The starting design is a 113-residue nanobody directed at hydroxyisourate hydrolase from Micromonospora. All structures and binding outcomes here come from computation, and none has been measured.

Target sequence: MSVSVRVIDGIYGRPAAGLTVTLSREFDGEFVRRWTGRADENGQVLSLRELSLPHGPYRLEFDLAEYFSTLGYAPQNSAIGVCFTANRGHVYRITLLVSPANCIIFSEAGQ

Starting nanobody: QVQLQESGGGLVQAGGSLRLSCAASGNISSINAMGWYRQAPGKEREFVAAISRKGRPEYADSVKGRFTISRDNAKNTVYLQMNSLKPEDTAVYYCASTTPEYWGQGTQVTVSS

Predicted structure:
């Protein structure tokens, strides 16, 4: 499975460049970090999209507090976590529109 | 808090072996799964191996069959046995926990051809 992420800054209507995204895999009842990186100038995490994920349970985490603190805001949600199951041959797409007071998550799995 | 200290890095010829150690100290009762990560110059830090508190290992495809992770809970130490080393394995190796998140300072591994 591959994962596509886009993060949009709802204050300025622009990509949330520099926002930290972390992918962890659950195994044996515990989460282990598999990848971490930052959204690029388009709000995407292209190196995450290049990963081929084994089947099983995963978690994406988005660090809103770090991102918004650099802009002088304290967000209502310090972080957002999205749990999903990786399935062979599928693509998982997640778009976040975030502001200090609001978060909208749109996700879809295909193929 | 918890402190992680890596040791065992160094220079080795291709095809050789090294054993890395990661000793944990401090409030270690809070530590669960442990892992090894590596970073070559100009590249992103990548996952190498992890071991659960119960001792179940997991490996990146690039190291399967060559590396073995183990832990000694009595010594609060995690080991990475690296066999059949290749120049591509050259990196700074970091020991880490995920929940809670702690990182060691890293130990250099250099594999010469």
């Amino acid at each position: 499975m591959s994962v596509s992420v886009r993060v949009i800054d709802g204050i300025y209507g622009r990509p949330a460049a520099g926002l930290t995204v972390t992918l962890s895999r659950e195994f044996d009842g515990e989460f282990v970090r598999r990848w971490t990186g930052r959204a690029d100038e388009n709000g995407q995490v292209l190196s995450l999209r290049e990963l081929s994920l084994p089947h099983g349970p995963y978690r994406l985490e988005f660090d809103l507090a770090e991102y918004f603190s650099t802009l002088g805001y304290a967000p209502q949600n310090s972080a957002i976590g999205v749990c999903f199951t990786a399935n062979r041959g599928h693509v998982y797409r997640i778009t976040l529109l975030v502001s200090p007071a609001n978060c909208i998550i749109f996700s879809e799995a295909g193929q | 808090q918890v402190q992680l200290q890596e040791s065992g890095g160094g220079l080795v010829q291709a095809g050789g072996s090294l054993r890395l150690s990661c000793a944990a100290s401090g409030n270690i009762s809070s530590i669960n799964a442990m892992g090894w990560y590596r970073q070559a110059p100009g590249k992103e830090r990548e996952f190498v191996a992890a071991i659960s508190r119960k001792g179940r290992p997991e490996y990146a495809d690039s190291v399967k069959g060559r590396f073995t992770i183990s832990r000694d809970n009595a010594k609060n130490t995690v080991y990475l046995q690296m066999n059949s080393l290749k120049p591509e394995d050259t990196a700074v190796y970091y020991c880490a926990s995920t929940t809670p998140e702690y990182w060691g300072q890293g130990t250099q591994v250099t594999v010469s051809s």

Numbering runs sequentially along each chain, without an antibody numbering scheme. The nanobody sits against the target's strands and loop from Arg25 to Arg34. Its CDR2 loop covers target Phe27 and Asp28 and forms salt bridges with Arg25 and Arg34. CDR1 meets target Glu30, while CDR3 and the framework gather around target Val32 and Arg33. Every substitution is made in the nanobody and judged against the current lead, the best design so far.

## Round 1: Position 99

CDR3's Thr99 has no steady contact with the target. True or false: threonine 99 to asparagine strengthens binding.

Prediction: False; binding is essentially unchanged, and the starting design remains the lead. Asn99 only grazes target Glu30. Some contacts made by nanobody Ala50, Arg53 and Thr98 disappear at no evident cost.

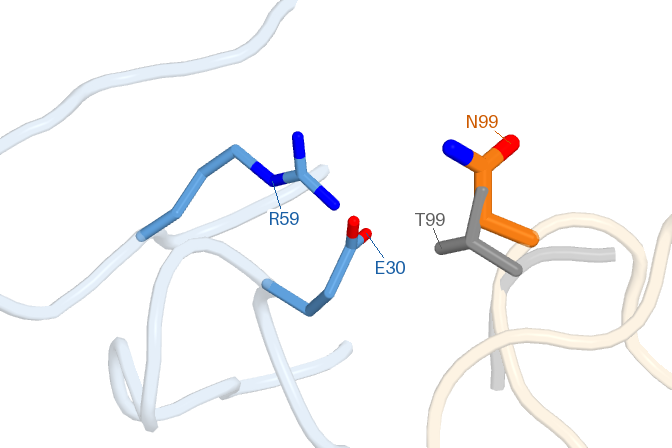
Threonine 99 to asparagine near target Glu30 and Arg59, with the old side chain gray, the new one orange and target residues blue. Only one of the repeated predictions is pictured each time, with dashes for its possible hydrogen bonds; some don't hold up in repeat predictions, and the text doesn't count them.

## Round 2: Positions 32 and 56

CDR1's Asn32 brushes target Glu30, and CDR2's Arg56 rests against target Phe27 and Asp28. Do asparagine 32 to arginine and arginine 56 to lysine strengthen or weaken the complex?

Prediction: They strengthen it, and both enter the current lead. The new residues touch what the old ones did, while nanobody Glu58 loses its packing against target Arg25. These contacts do not explain the gain.

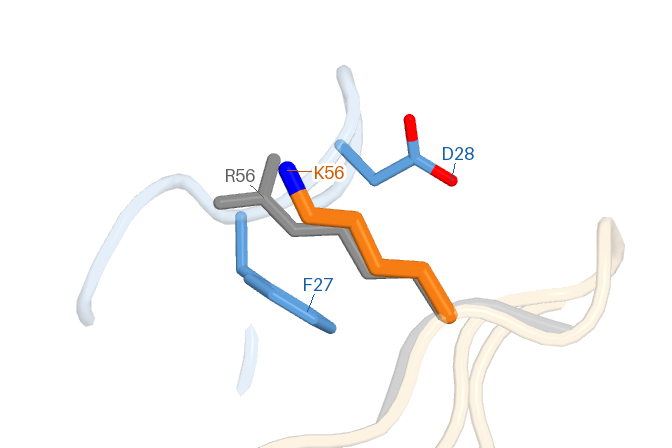
Arginine 56 to lysine beside target Phe27 and Asp28.

## Round 3: Positions 32, 53 and 97

Nanobody Arg32 and Ser97 lightly touch target Glu30 and Arg33, respectively, and the backbone of CDR2's Arg53 hydrogen-bonds to Glu30. Is binding enhanced by arginine 32 to glutamine, arginine 53 to isoleucine and serine 97 to glycine?

Prediction: No, greatly diminished. Ile53 lacks the backbone bond, and nanobody Thr98 lets go of target Val32 and Arg33. Removing positive charge near an acidic patch and loosening CDR3 with glycine could each contribute.

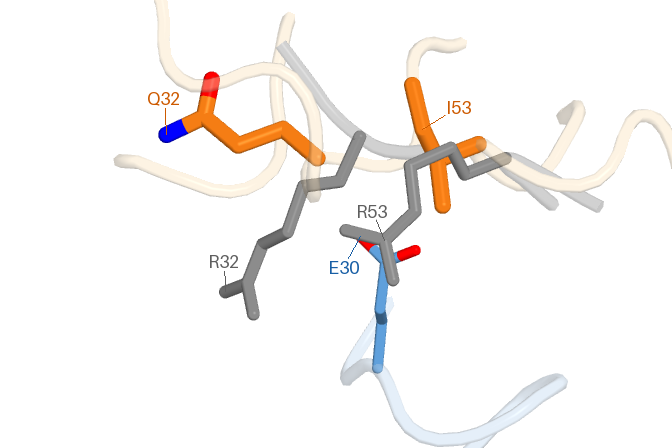
Arginine 53 to isoleucine and arginine 32 to glutamine around target Glu30.

## Round 4: Positions 32, 57 and 58

Nanobody Arg32 skims target Glu30, and Pro57 skims Phe27. CDR2's Glu58 lies against target Phe27 and forms salt bridges with Arg25 and Arg34. True or false: arginine 32 to glycine, proline 57 to glycine and glutamate 58 to aspartate would boost affinity.

Prediction: True, affinity goes up, and all three join the current lead. The contacts stay the same, with Asp58 preserving the salt bridges. A shorter acid beside a more flexible backbone may fit better, but no single substitution can be credited.

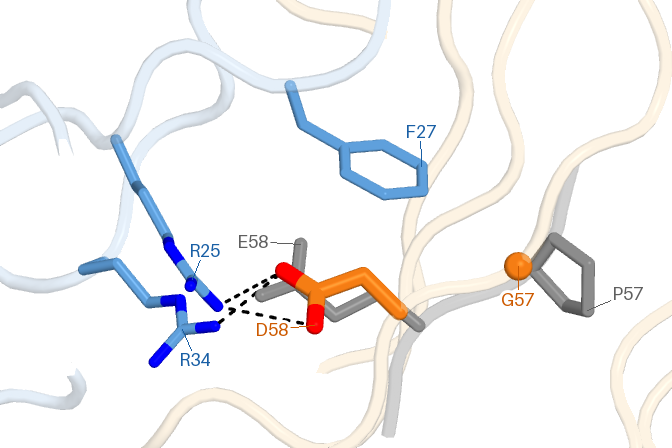
Glutamate 58 to aspartate and proline 57 to glycine by target Arg25, Phe27 and Arg34.

## Round 5: Position 100

CDR3's Pro100 makes no lasting target contact. Should proline 100 to glycine be considered a gain-of-binding variant?

Prediction: No, binding is neutral, so the lead stands. Gly100 just reaches target Arg33. Nanobody Thr98 gains a backbone-to-backbone hydrogen bond with that arginine, and Phe47 meets target Val32. However, Tyr37 and Glu101 stop packing on Arg33, and Glu101 loses its salt bridge. The changes may cancel.

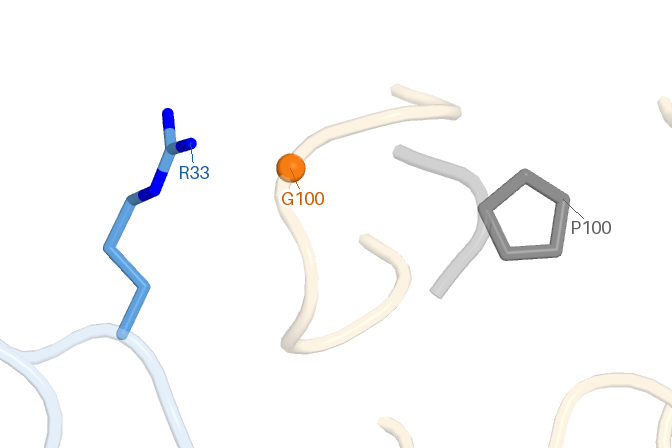
Proline 100 to glycine near target Arg33, with the old binder laid onto the new pose.

## Round 6: Positions 50 and 52

In CDR2, Ala50 sits against target Val32, while Ser52 contacts target Phe27 and hydrogen-bonds to Asp28. True or false: alanine 50 to leucine with serine 52 to tyrosine strengthens binding.

Prediction: False; binding gets much weaker. No reliable pose emerges, so the new contacts are unknown. Enlarging both residues at once may overcrowd this surface.

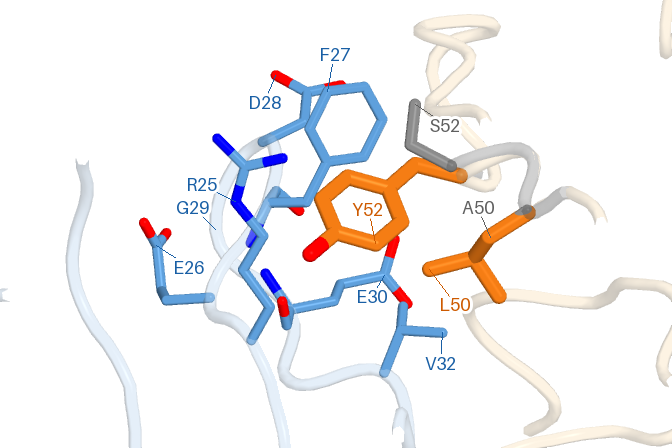
Serine 52 to tyrosine and alanine 50 to leucine, laid onto the earlier pose near target Phe27, Asp28, Glu30 and Val32.

## Round 7: Position 54

CDR2's Lys54 makes glancing contact with target Asp28. Does lysine 54 to arginine strengthen or weaken the complex?

Prediction: It does neither, and lysine stays. Arg54 forms a salt bridge with target Asp28, but such a pair may add little if water competes for both charges.

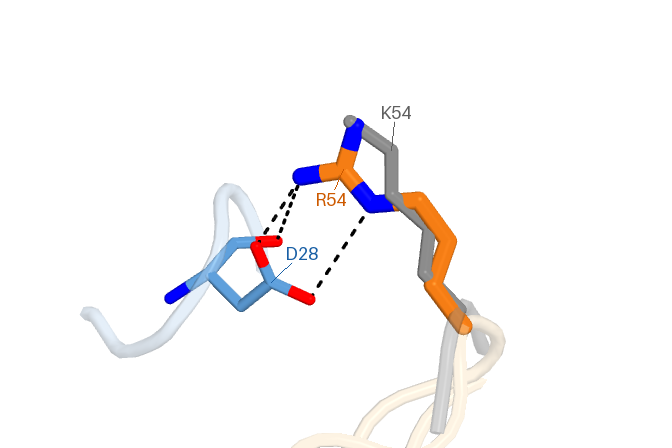
Lysine 54 to arginine beside target Asp28.

## Round 8: Position 98

CDR3's Thr98 nestles against target Val32. Is binding enhanced by threonine 98 to lysine?

Prediction: No, diminished. Lys98 leaves the valine and only brushes target Glu30 and Phe31. A long, charged side chain seems a poor replacement for threonine's compact fit against a nonpolar neighbour.

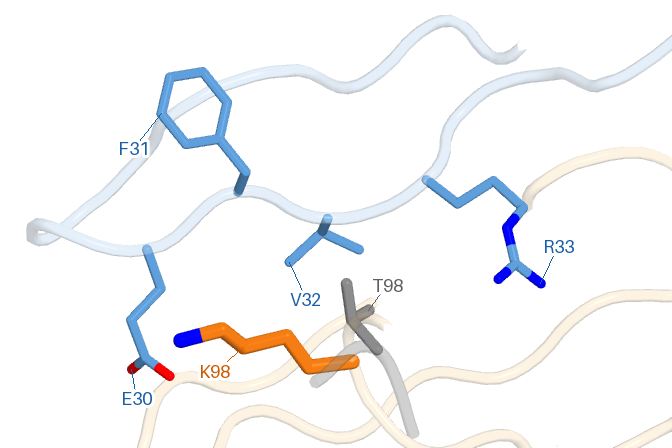
Threonine 98 to lysine along target Glu30, Phe31, Val32 and Arg33.

## Round 9: Positions 33, 50 and 98

CDR1's Ala33 contacts target Glu30 and bonds to it through the backbone, while nanobody Ala50 and Thr98 touch target Val32. True or false: alanine 33 to serine, alanine 50 to serine and threonine 98 to arginine would boost affinity.

Prediction: False; affinity goes down. Ser33 adds a hydrogen bond and Arg98 a salt bridge to target Glu30, and Ser50 stays against Val32. Yet Arg98 abandons that valine, and nanobody Tyr37 and Glu101 lose their packing on target Arg33. The new polar contacts apparently cannot repay those losses.

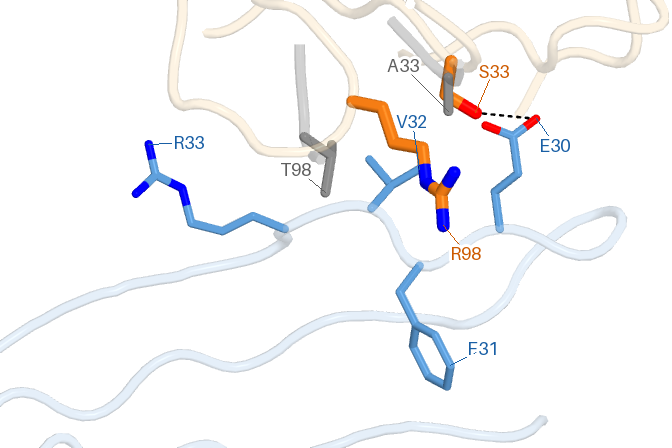
Threonine 98 to arginine and alanine 33 to serine along target Glu30 to Arg33.

## Round 10: Positions 58 and 98

Nanobody Asp58 pairs with target Arg25 and Arg34 and touches Phe27, while Thr98 leans on target Val32. Should aspartate 58 to leucine with threonine 98 to glycine be considered a gain-of-binding variant?

Prediction: No, it loses binding. Leu58 keeps the Phe27 contact but cannot form salt bridges, and Gly98 has no steady partner. Either loss could be responsible, even though nanobody Phe47 now reaches target Val32.

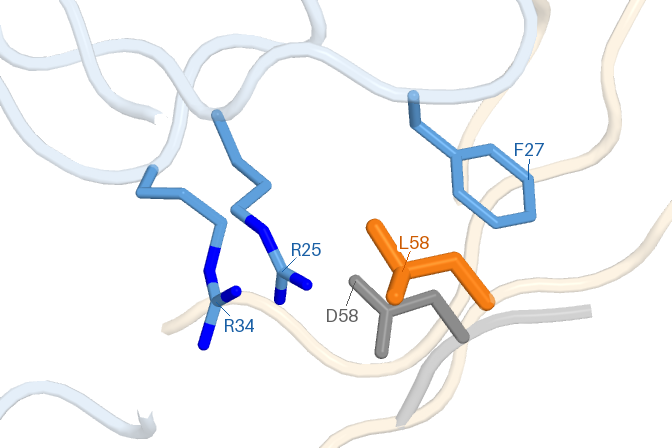
Aspartate 58 to leucine among target Arg25, Phe27 and Arg34.

## Round 11: Positions 52, 58 and 59

In CDR2, Ser52 meets target Phe27 and Asp28, Asp58 bridges target Arg25 and Arg34, and Tyr59 grazes Arg34. True or false: serine 52 to glutamate, aspartate 58 to proline and tyrosine 59 to arginine strengthen binding.

Prediction: False; binding gets far weaker, with no dependable pose. Charge is a plausible cause, since the variant puts an acid near target Asp28 and replaces negative charge with positive near target Arg34.

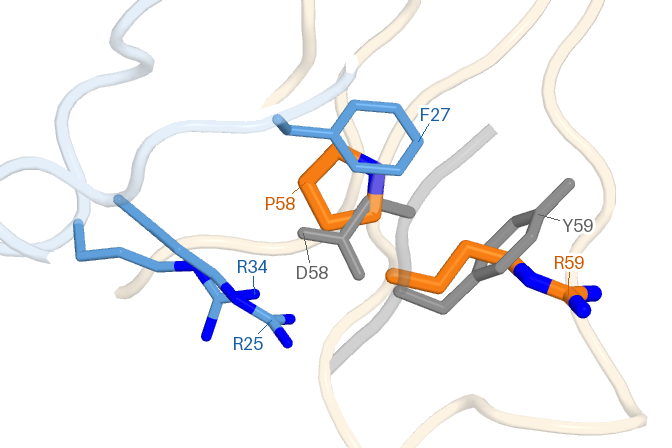
Aspartate 58 to proline and tyrosine 59 to arginine, laid onto the earlier pose by target Arg25, Phe27 and Arg34.

## Round 12: Position 52

Nanobody Ser52 rests against target Phe27 and Asp28, hydrogen-bonding to the latter. Does serine 52 to threonine strengthen or weaken the complex?

Prediction: It strengthens it, and this variant becomes the current lead. Thr52 keeps serine's contacts and also reaches target Glu30. Nanobody Phe47, Lys54 and Asp58 gain packing against target Val32, Asp28 and Arg25, respectively. The added methyl group probably tightens the fit while the hydroxyl keeps its partner.

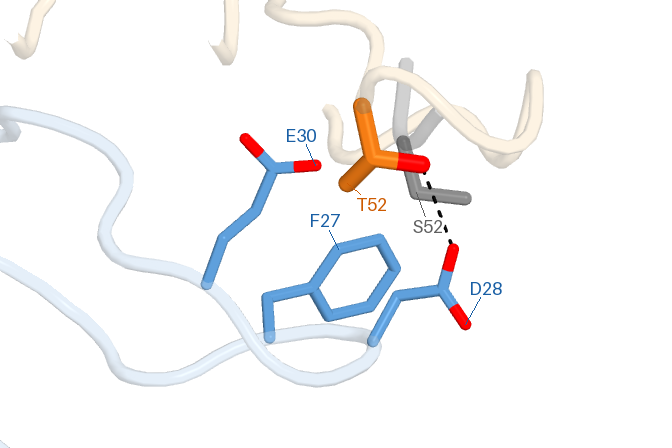
Serine 52 to threonine by target Phe27, Asp28 and Glu30.

## Round 13: Positions 32, 52 and 56

Nanobody Gly32 brushes target Glu30, Thr52 contacts target Phe27, Asp28 and Glu30, and Lys56 lies across Phe27 and Asp28. Is binding enhanced by glycine 32 to serine, threonine 52 to serine and lysine 56 to serine?

Prediction: No, diminished. Ser52 no longer reaches target Glu30, Ser56 trades packing on Asp28 for a hydrogen bond, and nanobody Thr98 loses its bond to the backbone of target Arg33. Undoing the previous round's gain likely accounts for at least part of the drop.

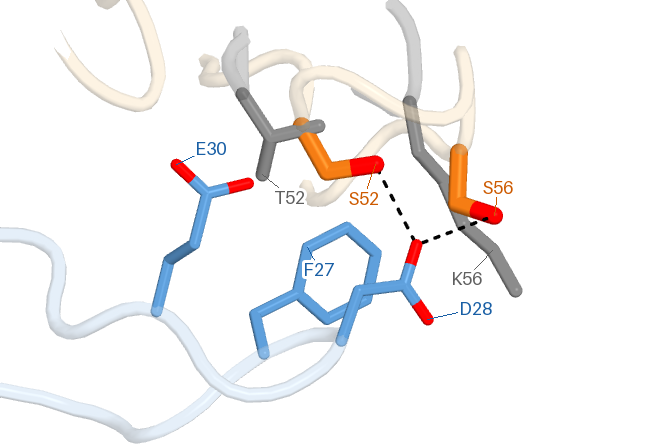
Threonine 52 to serine and lysine 56 to serine near target Phe27, Asp28 and Glu30.

## Round 14: Positions 32 and 101

Nanobody Gly32 lies at the edge of target Glu30, and CDR3's Glu101 presses against target Arg33. True or false: glycine 32 to alanine with glutamate 101 to tyrosine would boost affinity.

Prediction: False; affinity goes down sharply. The new residues keep the same partners, but nanobody Arg53, Lys54 and Asp58 lose packing against target Glu30, Asp28 and Arg25. Losing an acid beside Arg33 may matter, as may restricting the backbone at position 32; this variant cannot separate them.

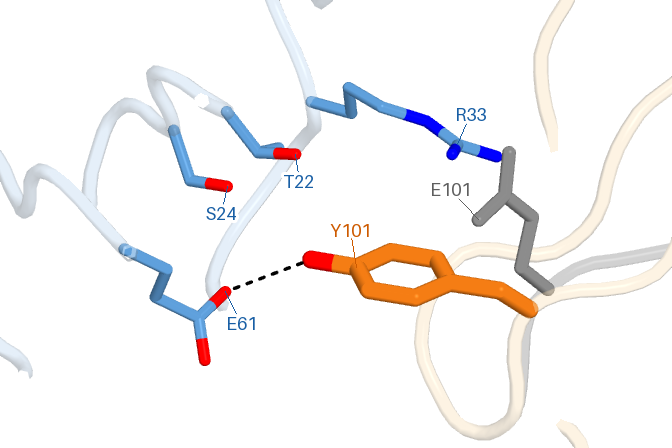
Glutamate 101 to tyrosine near target Thr22, Ser24, Arg33 and Glu61.

## Round 15: Positions 29, 58 and 98

CDR1's Ser29 has no steady target partner, and nanobody Asp58 pairs with target Arg25 and Arg34. In the current lead, Thr98 contacts target Val32 and Arg33, with hydrogen bonds to the latter. Should serine 29 to tyrosine, aspartate 58 to lysine and threonine 98 to glycine be considered a gain-of-binding combination?

Prediction: No, it loses binding heavily and yields no trustworthy pose. The target's arginines would likely repel Lys58, and Gly98 has no side chain to offer, though the individual effects are unresolved.

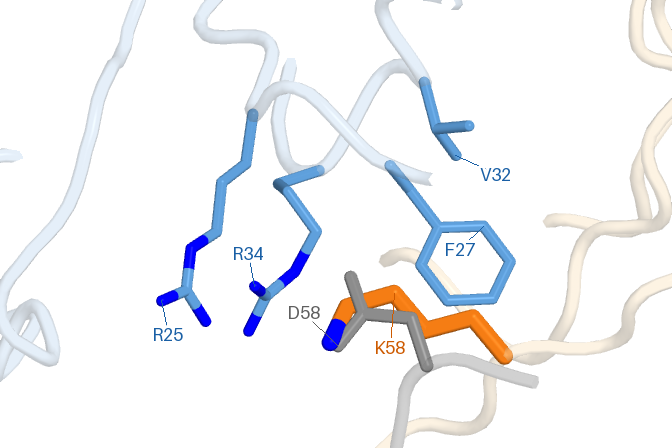
Aspartate 58 to lysine near target Arg25, Phe27, Val32 and Arg34.

## Round 16: Hydrophobicity at position 98

Nanobody Thr98 combines packing on target Val32 and Arg33 with hydrogen bonds to Arg33. True or false: threonine 98 to leucine strengthens binding.

Prediction: False; binding gets much weaker. Leu98 retains the packing but loses the hydrogen bonds, and neighbouring Ser97 loses its backbone bond to target Arg33. A bulkier side chain without a hydroxyl may push CDR3 out of line with the target strand.

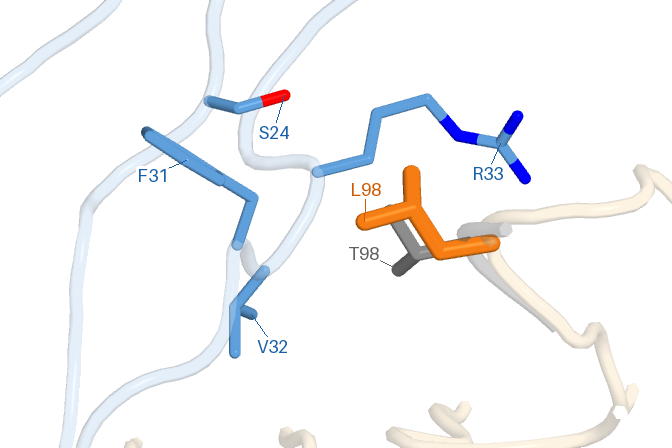
Threonine 98 to leucine among target Ser24, Phe31, Val32 and Arg33.

## Round 17: Size at position 98

Nanobody Thr98 engages target Val32 and Arg33 through its side chain, and Arg33 through its backbone too. Does threonine 98 to glycine alone strengthen or weaken the complex?

Prediction: It weakens it. Gly98 keeps only the backbone bond to target Arg33, and nanobody Arg53 loses its packing on target Glu30. The surviving bond may explain why glycine costs less than leucine. The result also means that round 10's decline cannot be pinned on position 58 alone.

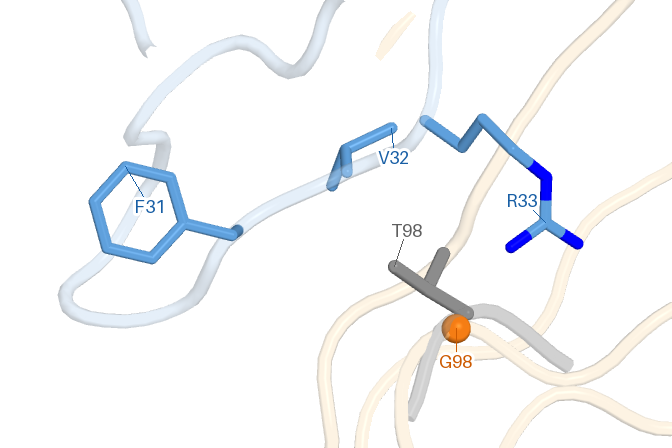
Threonine 98 to glycine beside target Phe31, Val32 and Arg33.

## Round 18: Positions 52 and 98

Nanobody Thr52 contacts target Phe27, Asp28 and Glu30, while Thr98 holds target Val32 and Arg33. Is binding enhanced by threonine 52 to tyrosine with threonine 98 to proline?

Prediction: No, essentially unaltered, so the lead stands. Tyr52 gives up target Asp28 but spreads over Phe27, Glu30 and Val32 and hydrogen-bonds to the backbone of Arg25. Pro98 keeps only Val32. Nanobody Tyr59 gains a backbone bond to target Arg34, while Glu44, Phe47 and Lys56 lose contacts. Gains may offset losses, and tyrosine can evidently fit here, so its size alone seems insufficient to explain round 6.

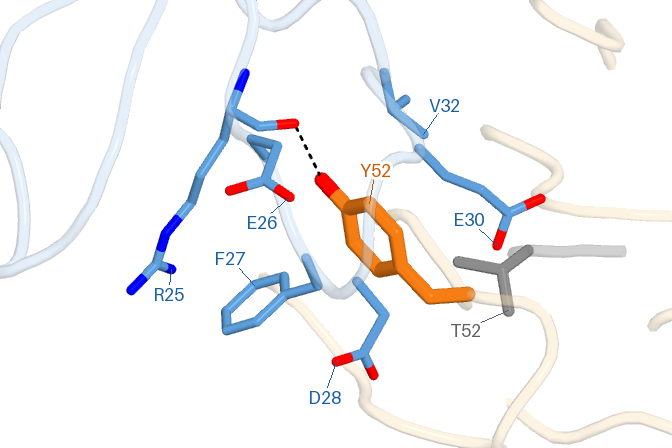
Threonine 52 to tyrosine among target Arg25, Phe27, Asp28, Glu30 and Val32.

## What the target wants

The best design comes from round 12. Relative to the start, it carries asparagine 32 to glycine, serine 52 to threonine, arginine 56 to lysine, proline 57 to glycine and glutamate 58 to aspartate. It is predicted to bind far better, with moderate confidence in the modelled interface.

Final nanobody: QVQLQESGGGLVQAGGSLRLSCAASGNISSIGAMGWYRQAPGKEREFVAAITRKGKGDYADSVKGRFTISRDNAKNTVYLQMNSLKPEDTAVYYCASTTPEYWGQGTQVTVSS

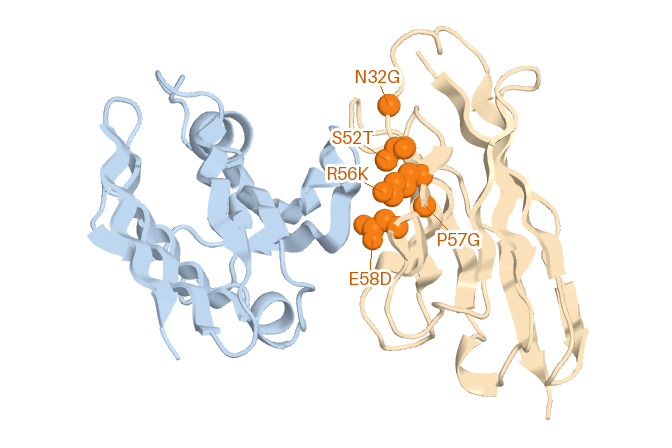
The whole final complex, with the target pale blue, the binder pale orange and side chains that differ from the start as orange spheres.

The predictions favor threonine at nanobody position 52, where it hydrogen-bonds to target Asp28 and packs against Phe27 and Glu30. They also favor threonine at 98, compact and able to hydrogen-bond beside target Val32 and Arg33. Lysine, leucine and glycine there each lower predicted binding, while proline holds level in its one test, alongside Tyr52.

Less directly, since the evidence comes from combined substitutions, they favor matching the target's charges: an acid at nanobody 58 for target Arg25 and Arg34, an acid at 101 near Arg33, and basic residues at 53 and 56 near Glu30 and Asp28. The best design also keeps small alanines at 33 and 50, with framework Tyr37 and Phe47 against target Val32 to Arg34 and Glu44 bonded to target Ser47. The changes tried at 54, 99 and 100 make little predicted difference.

The predictions argue against placing like charges together, enlarging positions 50 and 52 at once, and trading close packing along the target's Val32 and Arg33 strand for extra polar contacts with Glu30.